Nanobody variants against Escherichia coli outer membrane porin L

The target was porin L, an outer membrane protein of Escherichia coli. Its binding site spanned several β-strands and adjoining loops, mixing aromatic and charged side chains.

Target sequence: MSGELDNNDTYEIGTYWNFKITDKFSYTFEPHYFMRVNDFNSSNGKDHHWEITNTFRYRINEHWLPYFELRWLDRNVEPYHREQNQIRIGTKYFF

Starting nanobody (VHH): QVQLQESGGGLVQAGDSLRLSCAASGRTFRIFAIGWFRQAPGKEREFVAGIESSDGSTHYADFVKGRFTISRDNVKNTVYLQMNSLKPEDTAVYYCAAENFGSGYFRPAEFEYWGQGTQVTVSS

The predicted pose of the binder on its target:
């Protein structure tokens, strides 16, 4: 687990767990939490943001590695709360 | 981004030991594996040893034959390669590299971030 300070007043804490389901198929669970750094003492404590990313990878062969990401975002910036789901499909190619 | 710095190389005699270090810095939270690779003059870069971040699993090239040991210090964010019983054919530049996608393979093409390398020279 590691924490990194992003620029522009946001602190990020994140980690991941990687699960090798088979020799070719893996899943990563990757939660991240964001909070506004400059508002620690002046915020009502509600300005925060969760991102949870689920990544599924299938290694077809030595060249092709398609992946599928599902990300849930939960943004709480007073007075607003927004949830959002994102899907990303892609591949890596290795020469 | 991720920065990798190797250290610990040098000139030694056959049969000697060396310990190489790889210090990682920057945005390191999504490093899935660290690998050691080596490149001798006129040869392609080849895998030596690797360690996976998730479960600490270690992997070794066949030519290592139990002579090298890879380990990790999570507090210092540093990976070590203990090289024992060194032979002249181990002479090469040794590189530390980070795999940041979860590819599962230990080939040079799978690794995005690379250190500058440290020279190991083993005289007979």

The structures here, and the binding verdicts drawn from them, were computed rather than measured. Numbering is sequential along each chain, not an antibody scheme. Each mutant was made from, and compared with, the best design so far, called the template.

1. S53M changed a CDR2 serine that grazed target Y16. F101E replaced a CDR3 ring lying against target R57, L65, Y67 and K92. The predicted verdict was a greatly impaired binder, with no reliable pose. Glutamate probably suited those ring and hydrocarbon surfaces poorly despite the nearby positive charges, though S53M may have contributed.

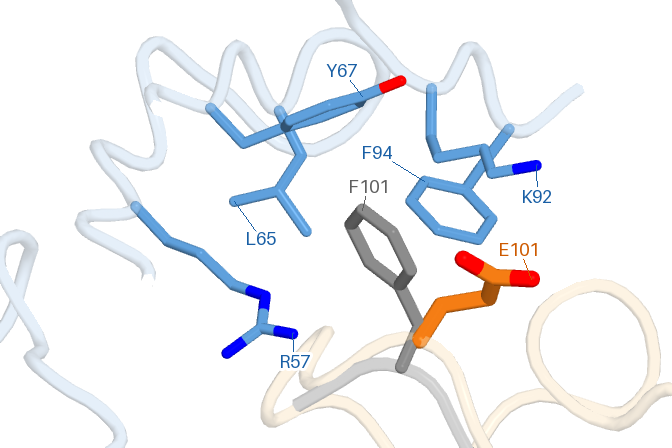
F101E beside target R57, L65, Y67 and K92, with the old side chain gray, the new one orange and target residues blue. These views use one predicted model apiece and draw its polar contacts as dashes; the description keeps to bonds found in a majority of the models.

2. R30Y replaced a CDR1 arginine salt-bridged to target E30, and S103N a CDR3 serine whose backbone hydrogen-bonded to target R59. Binding-wise, the mutant was predicted to be much impaired. Its placement was uncertain, so either lost charge or added bulk could have been responsible.

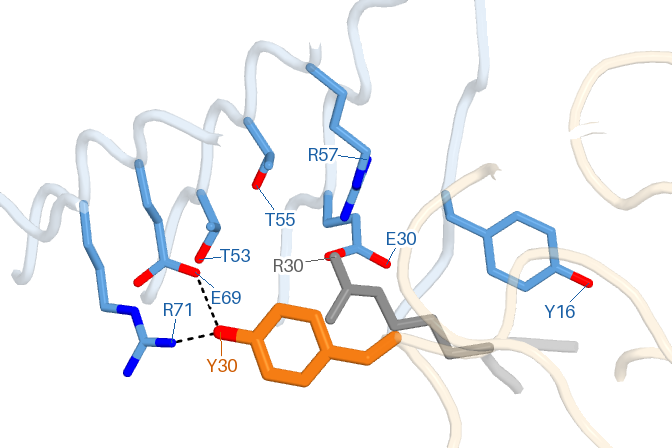
R30Y near target Y16, E30 and R57.

3. R27Y removed a CDR1 arginine paired with target E4 and E12, while F101S removed the ring beside target L65 and Y67. Predicted binding worsened sharply. No dependable complex emerged, plausibly because charge pairing and nonpolar packing were given up together.

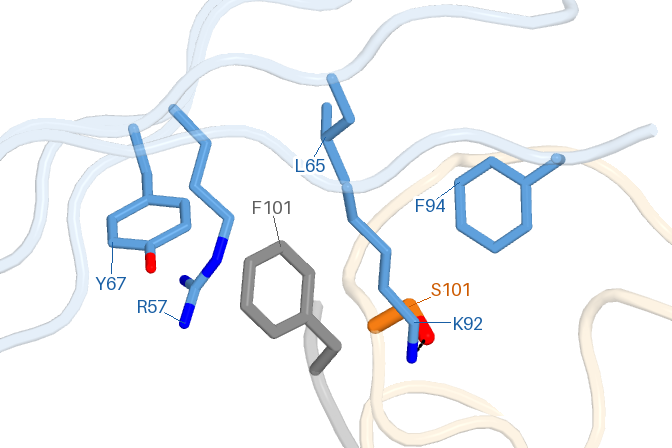
F101S among target R57, L65, Y67 and K92.

4. T28F changed a CDR1 residue with no steady contact, and F32Y added a hydroxyl to the ring resting on target Y16, N18 and T28. Put simply, the mutant was expected to stick far less tightly. Without a trustworthy pose, the contacts offered no explanation.

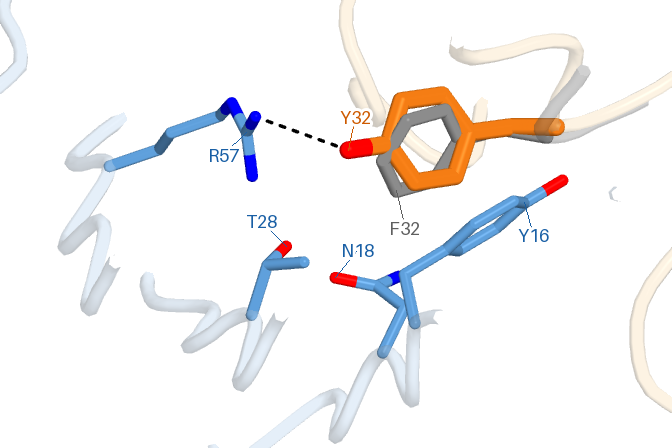
F32Y near target Y16, N18, T28 and R57.

5. In CDR3, R107S replaced an arginine that lay against target E62 and hydrogen-bonded to its backbone. E110D shortened a glutamate that paired with target R59 and touched F94. Modelled binding was weaker than the template's. The pose was unresolved, but shorter side chains may have failed to reach these loop residues.

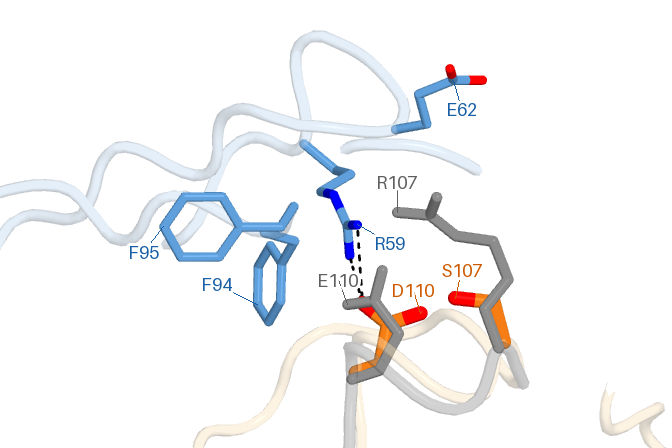
R107S and E110D near target R59, E62 and F94.

6. F32W enlarged the ring on target Y16, N18 and T28, and E110D again shortened the partner of target R59. Predicted affinity declined steeply, and no clear pose remained. The fall exceeded that of the previous E110D mutant, hinting that tryptophan fitted poorly without isolating its effect.

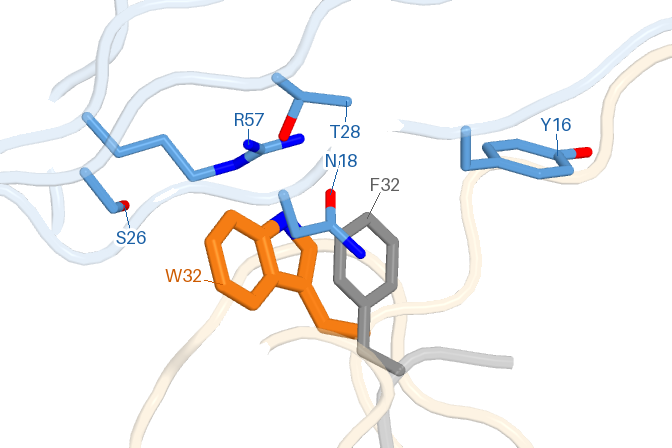
F32W near target Y16, N18 and T28.

7. R30D reversed the charge facing target E30, and F32S took the ring away from target Y16, N18 and T28. The computed verdict was a far poorer binder that could not be placed reliably. Repulsion between acids and lost packing were both plausible causes.

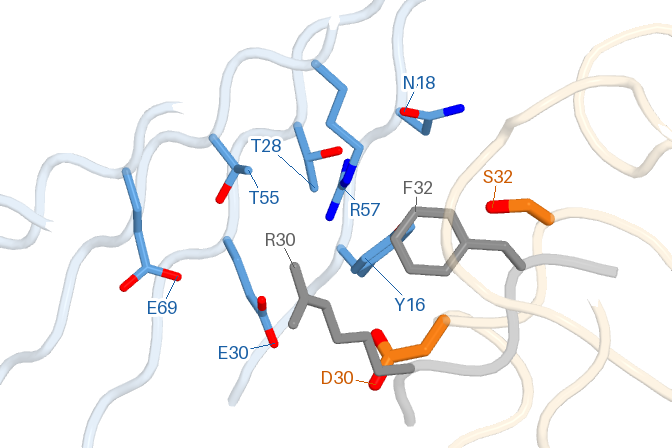
R30D and F32S near target Y16, N18, T28 and E30.

8. I34T changed a CDR1 residue without steady target contact, and S53W enlarged the serine grazing target Y16. Binding-wise, the mutant was predicted to be improved, and it became the template. Binder T34 still made no steady contact and W53 only brushed target Y16, but binder S54 now packed against that tyrosine. The benefit may have come indirectly, through loop positioning.

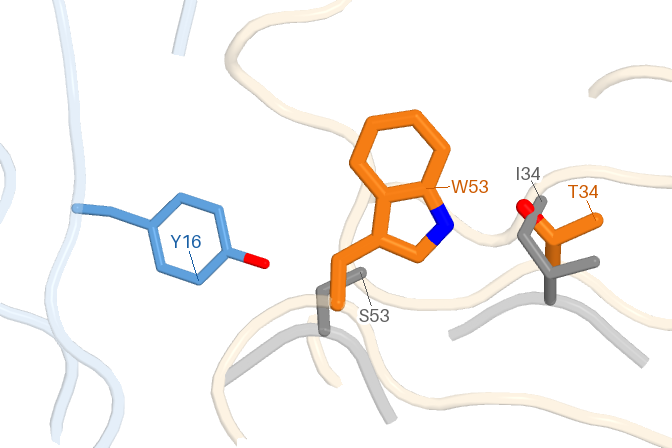
S53W and I34T with target Y16.

9. T28N changed a binder threonine lacking steady contacts, and S54V replaced the serine now resting on target Y16. Predicted binding worsened. Binder N28 only skimmed target E12 and H32, while V54 left target Y16 and brushed N18. Binder R30 shifted its packing from target E30 to Y16, and binder F29 lost target E12. Branched valine may have fitted the serine's place badly, though CDR1 was disturbed too.

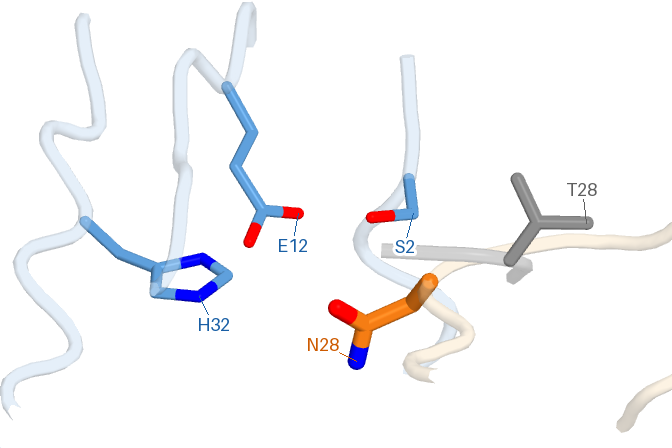
T28N near target E12 and H32, with the old binder laid onto the new pose.

10. G26D changed a CDR1 glycine with no steady contact, and S54G removed the side chain at target Y16. The mutant was expected to stick much less tightly. Neither new residue held a contact, and binder R27 and F29 lost their interactions with target E12, although binder R30 gained target Y16. Lost serine packing or an extra acid near an acidic patch could explain this.

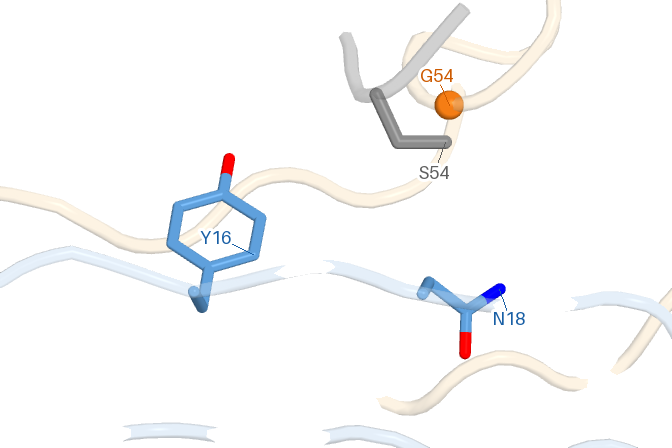
S54G near target Y16 and N18.

11. R107H replaced the arginine touching target E62 and lying near the like-charged R59. A109N changed a CDR3 alanine grazing target F94. Modelled binding was on par with the template's, and neither change was kept. Binder H107 had no steady contact, while N109 hydrogen-bonded to the backbone of target F95, so losses and gains perhaps cancelled.

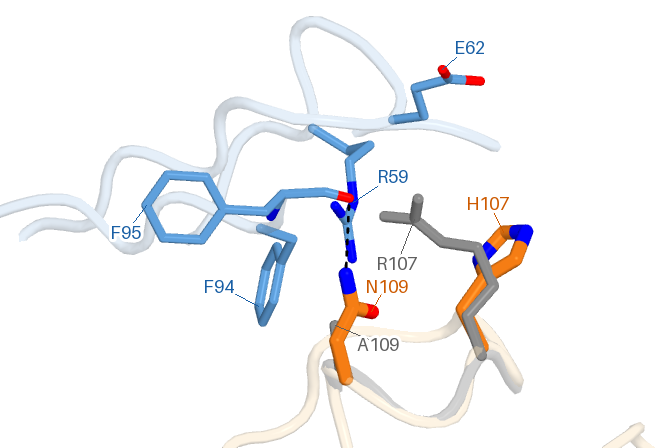
R107H and A109N near target R59, E62, F94 and F95.

12. F32T removed the ring on target Y16, N18 and T28, and F101Y added a hydroxyl to the ring beside target L65 and Y67. Predicted affinity fell far below the template's, with no settled pose. Disturbing both aromatic patches at once was the likely cause.

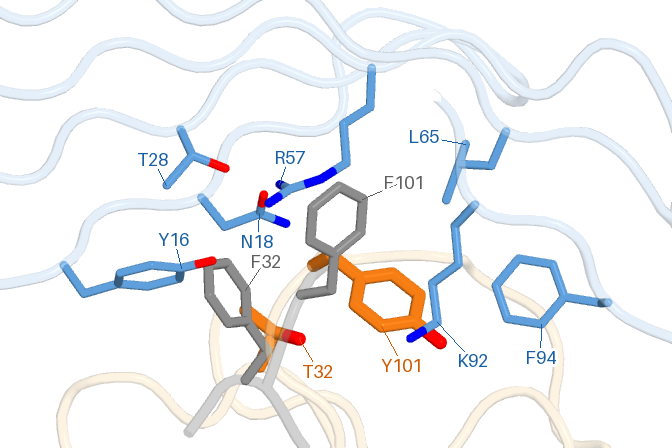
F101Y and F32T near target Y16, N18, R57, L65 and K92.

13. R27K replaced the arginine paired with target E12, and A109P the alanine grazing target F94. The predicted verdict was an improved binder, which became the template. Binder K27 kept the salt bridge and P109 packed against target F94, while binder R107 traded packing on target E62 for a hydrogen bond to the F95 backbone. Proline's rigid, nonpolar ring probably suited its aromatic neighbor, though lysine may also have helped.

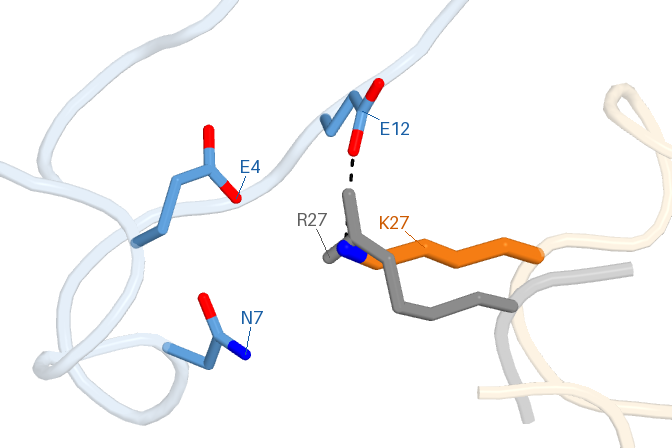
R27K near target E4, N7 and E12.

14. N100D changed a CDR3 residue lacking steady contacts, and S103A the serine whose backbone bonded to target R59. Binding-wise, the prediction improved, and both changes entered the template. Binder A103 kept that bond, which needs no hydroxyl, and added packing on target F94. Binder R107 regained its packing on target E62. Alanine likely suited the nonpolar surface, while any effect of binder D100, still without steady contact, was presumably indirect.

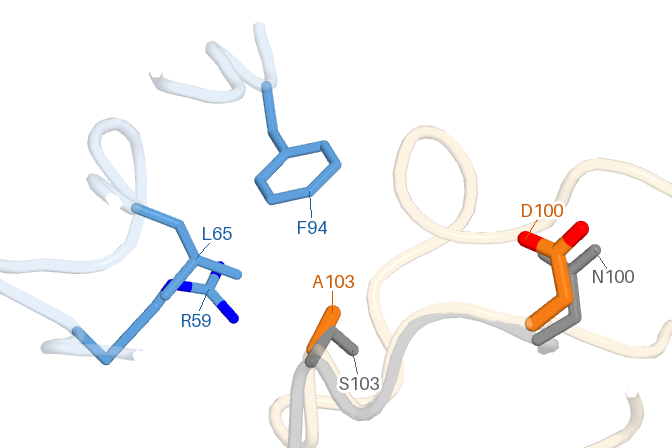
S103A and N100D with target R59, L65 and F94.

15. G26P replaced the noncontacting CDR1 glycine, and F32Y again altered the ring on target Y16, N18 and T28. Predicted binding worsened greatly. Binder Y32 gained a hydrogen bond to target R57 but lost N18, and binder D55 lost its salt bridge to target K20. The hydroxyl may have displaced the ring, or proline may have strained the loop.

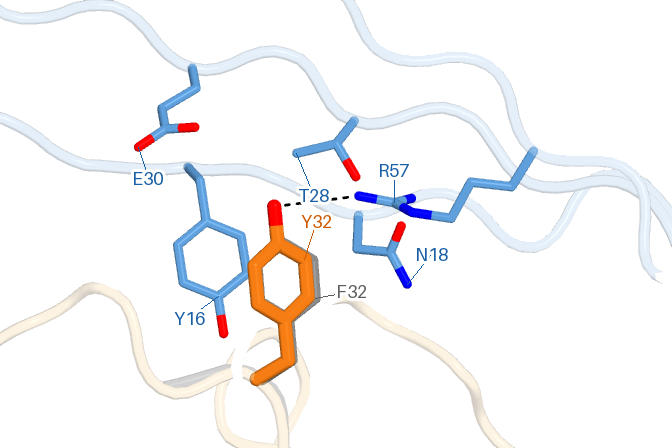
F32Y among target Y16, N18, T28 and R57.

16. F101W enlarged the ring on target R57, L65, Y67 and K92, and Y105L replaced a CDR3 tyrosine against target R59 and E62. The mutant was expected to stick less tightly. Binder L105 kept both partners, but W101 exchanged target L65 for F94. Despite gains elsewhere, including a salt bridge from binder R107 to target E62, binder K27 lost target E12 and binder F32 lost target T28. The larger ring may have shifted the whole interface.

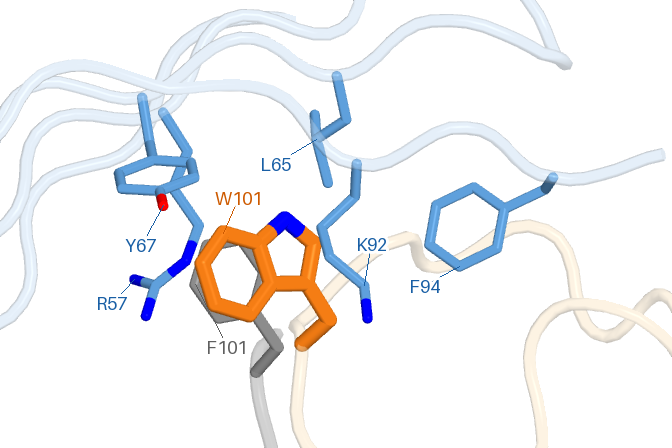
F101W among target R57, L65, Y67, K92 and F94.

17. R30H replaced an arginine by then paired with target E12, and G104A a CDR3 glycine brushing target R59. Modelled binding was far weaker than the template's, with no reliable pose. Mostly neutral histidine probably could not sustain the salt bridge, and alanine may have restricted the loop's backbone.

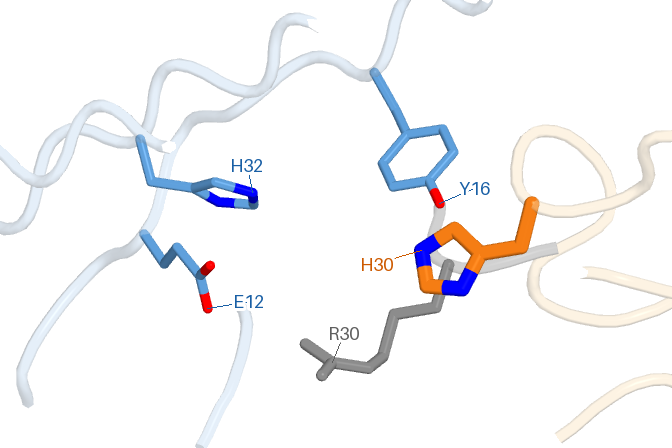
R30H near target E12, Y16 and H32.

The best design was mutant 14, carrying R27K, I34T, S53W, N100D, S103A and A109P. It had a confidently modelled interface and was predicted to bind far better than the starting nanobody.

Final sequence: QVQLQESGGGLVQAGDSLRLSCAASGKTFRIFATGWFRQAPGKEREFVAGIEWSDGSTHYADFVKGRFTISRDNVKNTVYLQMNSLKPEDTAVYYCAAEDFGAGYFRPPEFEYWGQGTQVTVSS

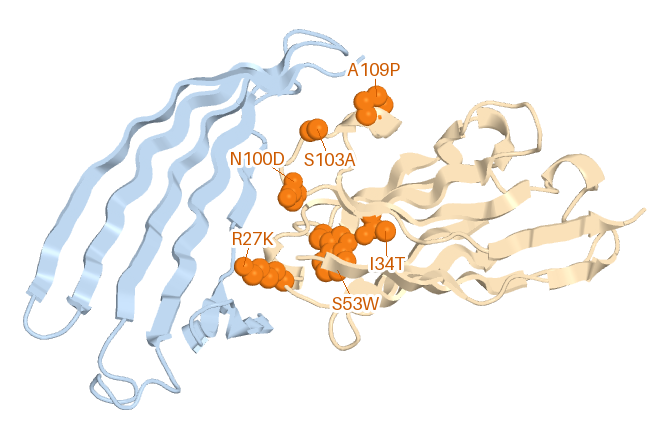
The final complex, with the target pale blue, the binder pale orange and side chains differing from the start as orange spheres.

The predictions favored phenylalanine at binder positions 32 and 101, the first against target Y16, N18 and T28, the second against target R57, L65, Y67 and K92. Around these they favored complementary charges: binder K27 and R30 at target E12, binder E52 and D55 at target K20, and binder E110 at target R59. Compact side chains completed the packing, with binder S54 on target Y16 and nonpolar binder A103 and P109 on target F94, while binder Y105 and R107 lay against target E62.

Because changes came in pairs, individual effects remained inferences. Still, the predictions argued against resizing either phenylalanine or making it polar, removing the positive charge at binder position 30, shortening binder E110, or replacing binder G26 or S54. They favored keeping the aromatic anchors and charge pairs while adding modest packing beside them.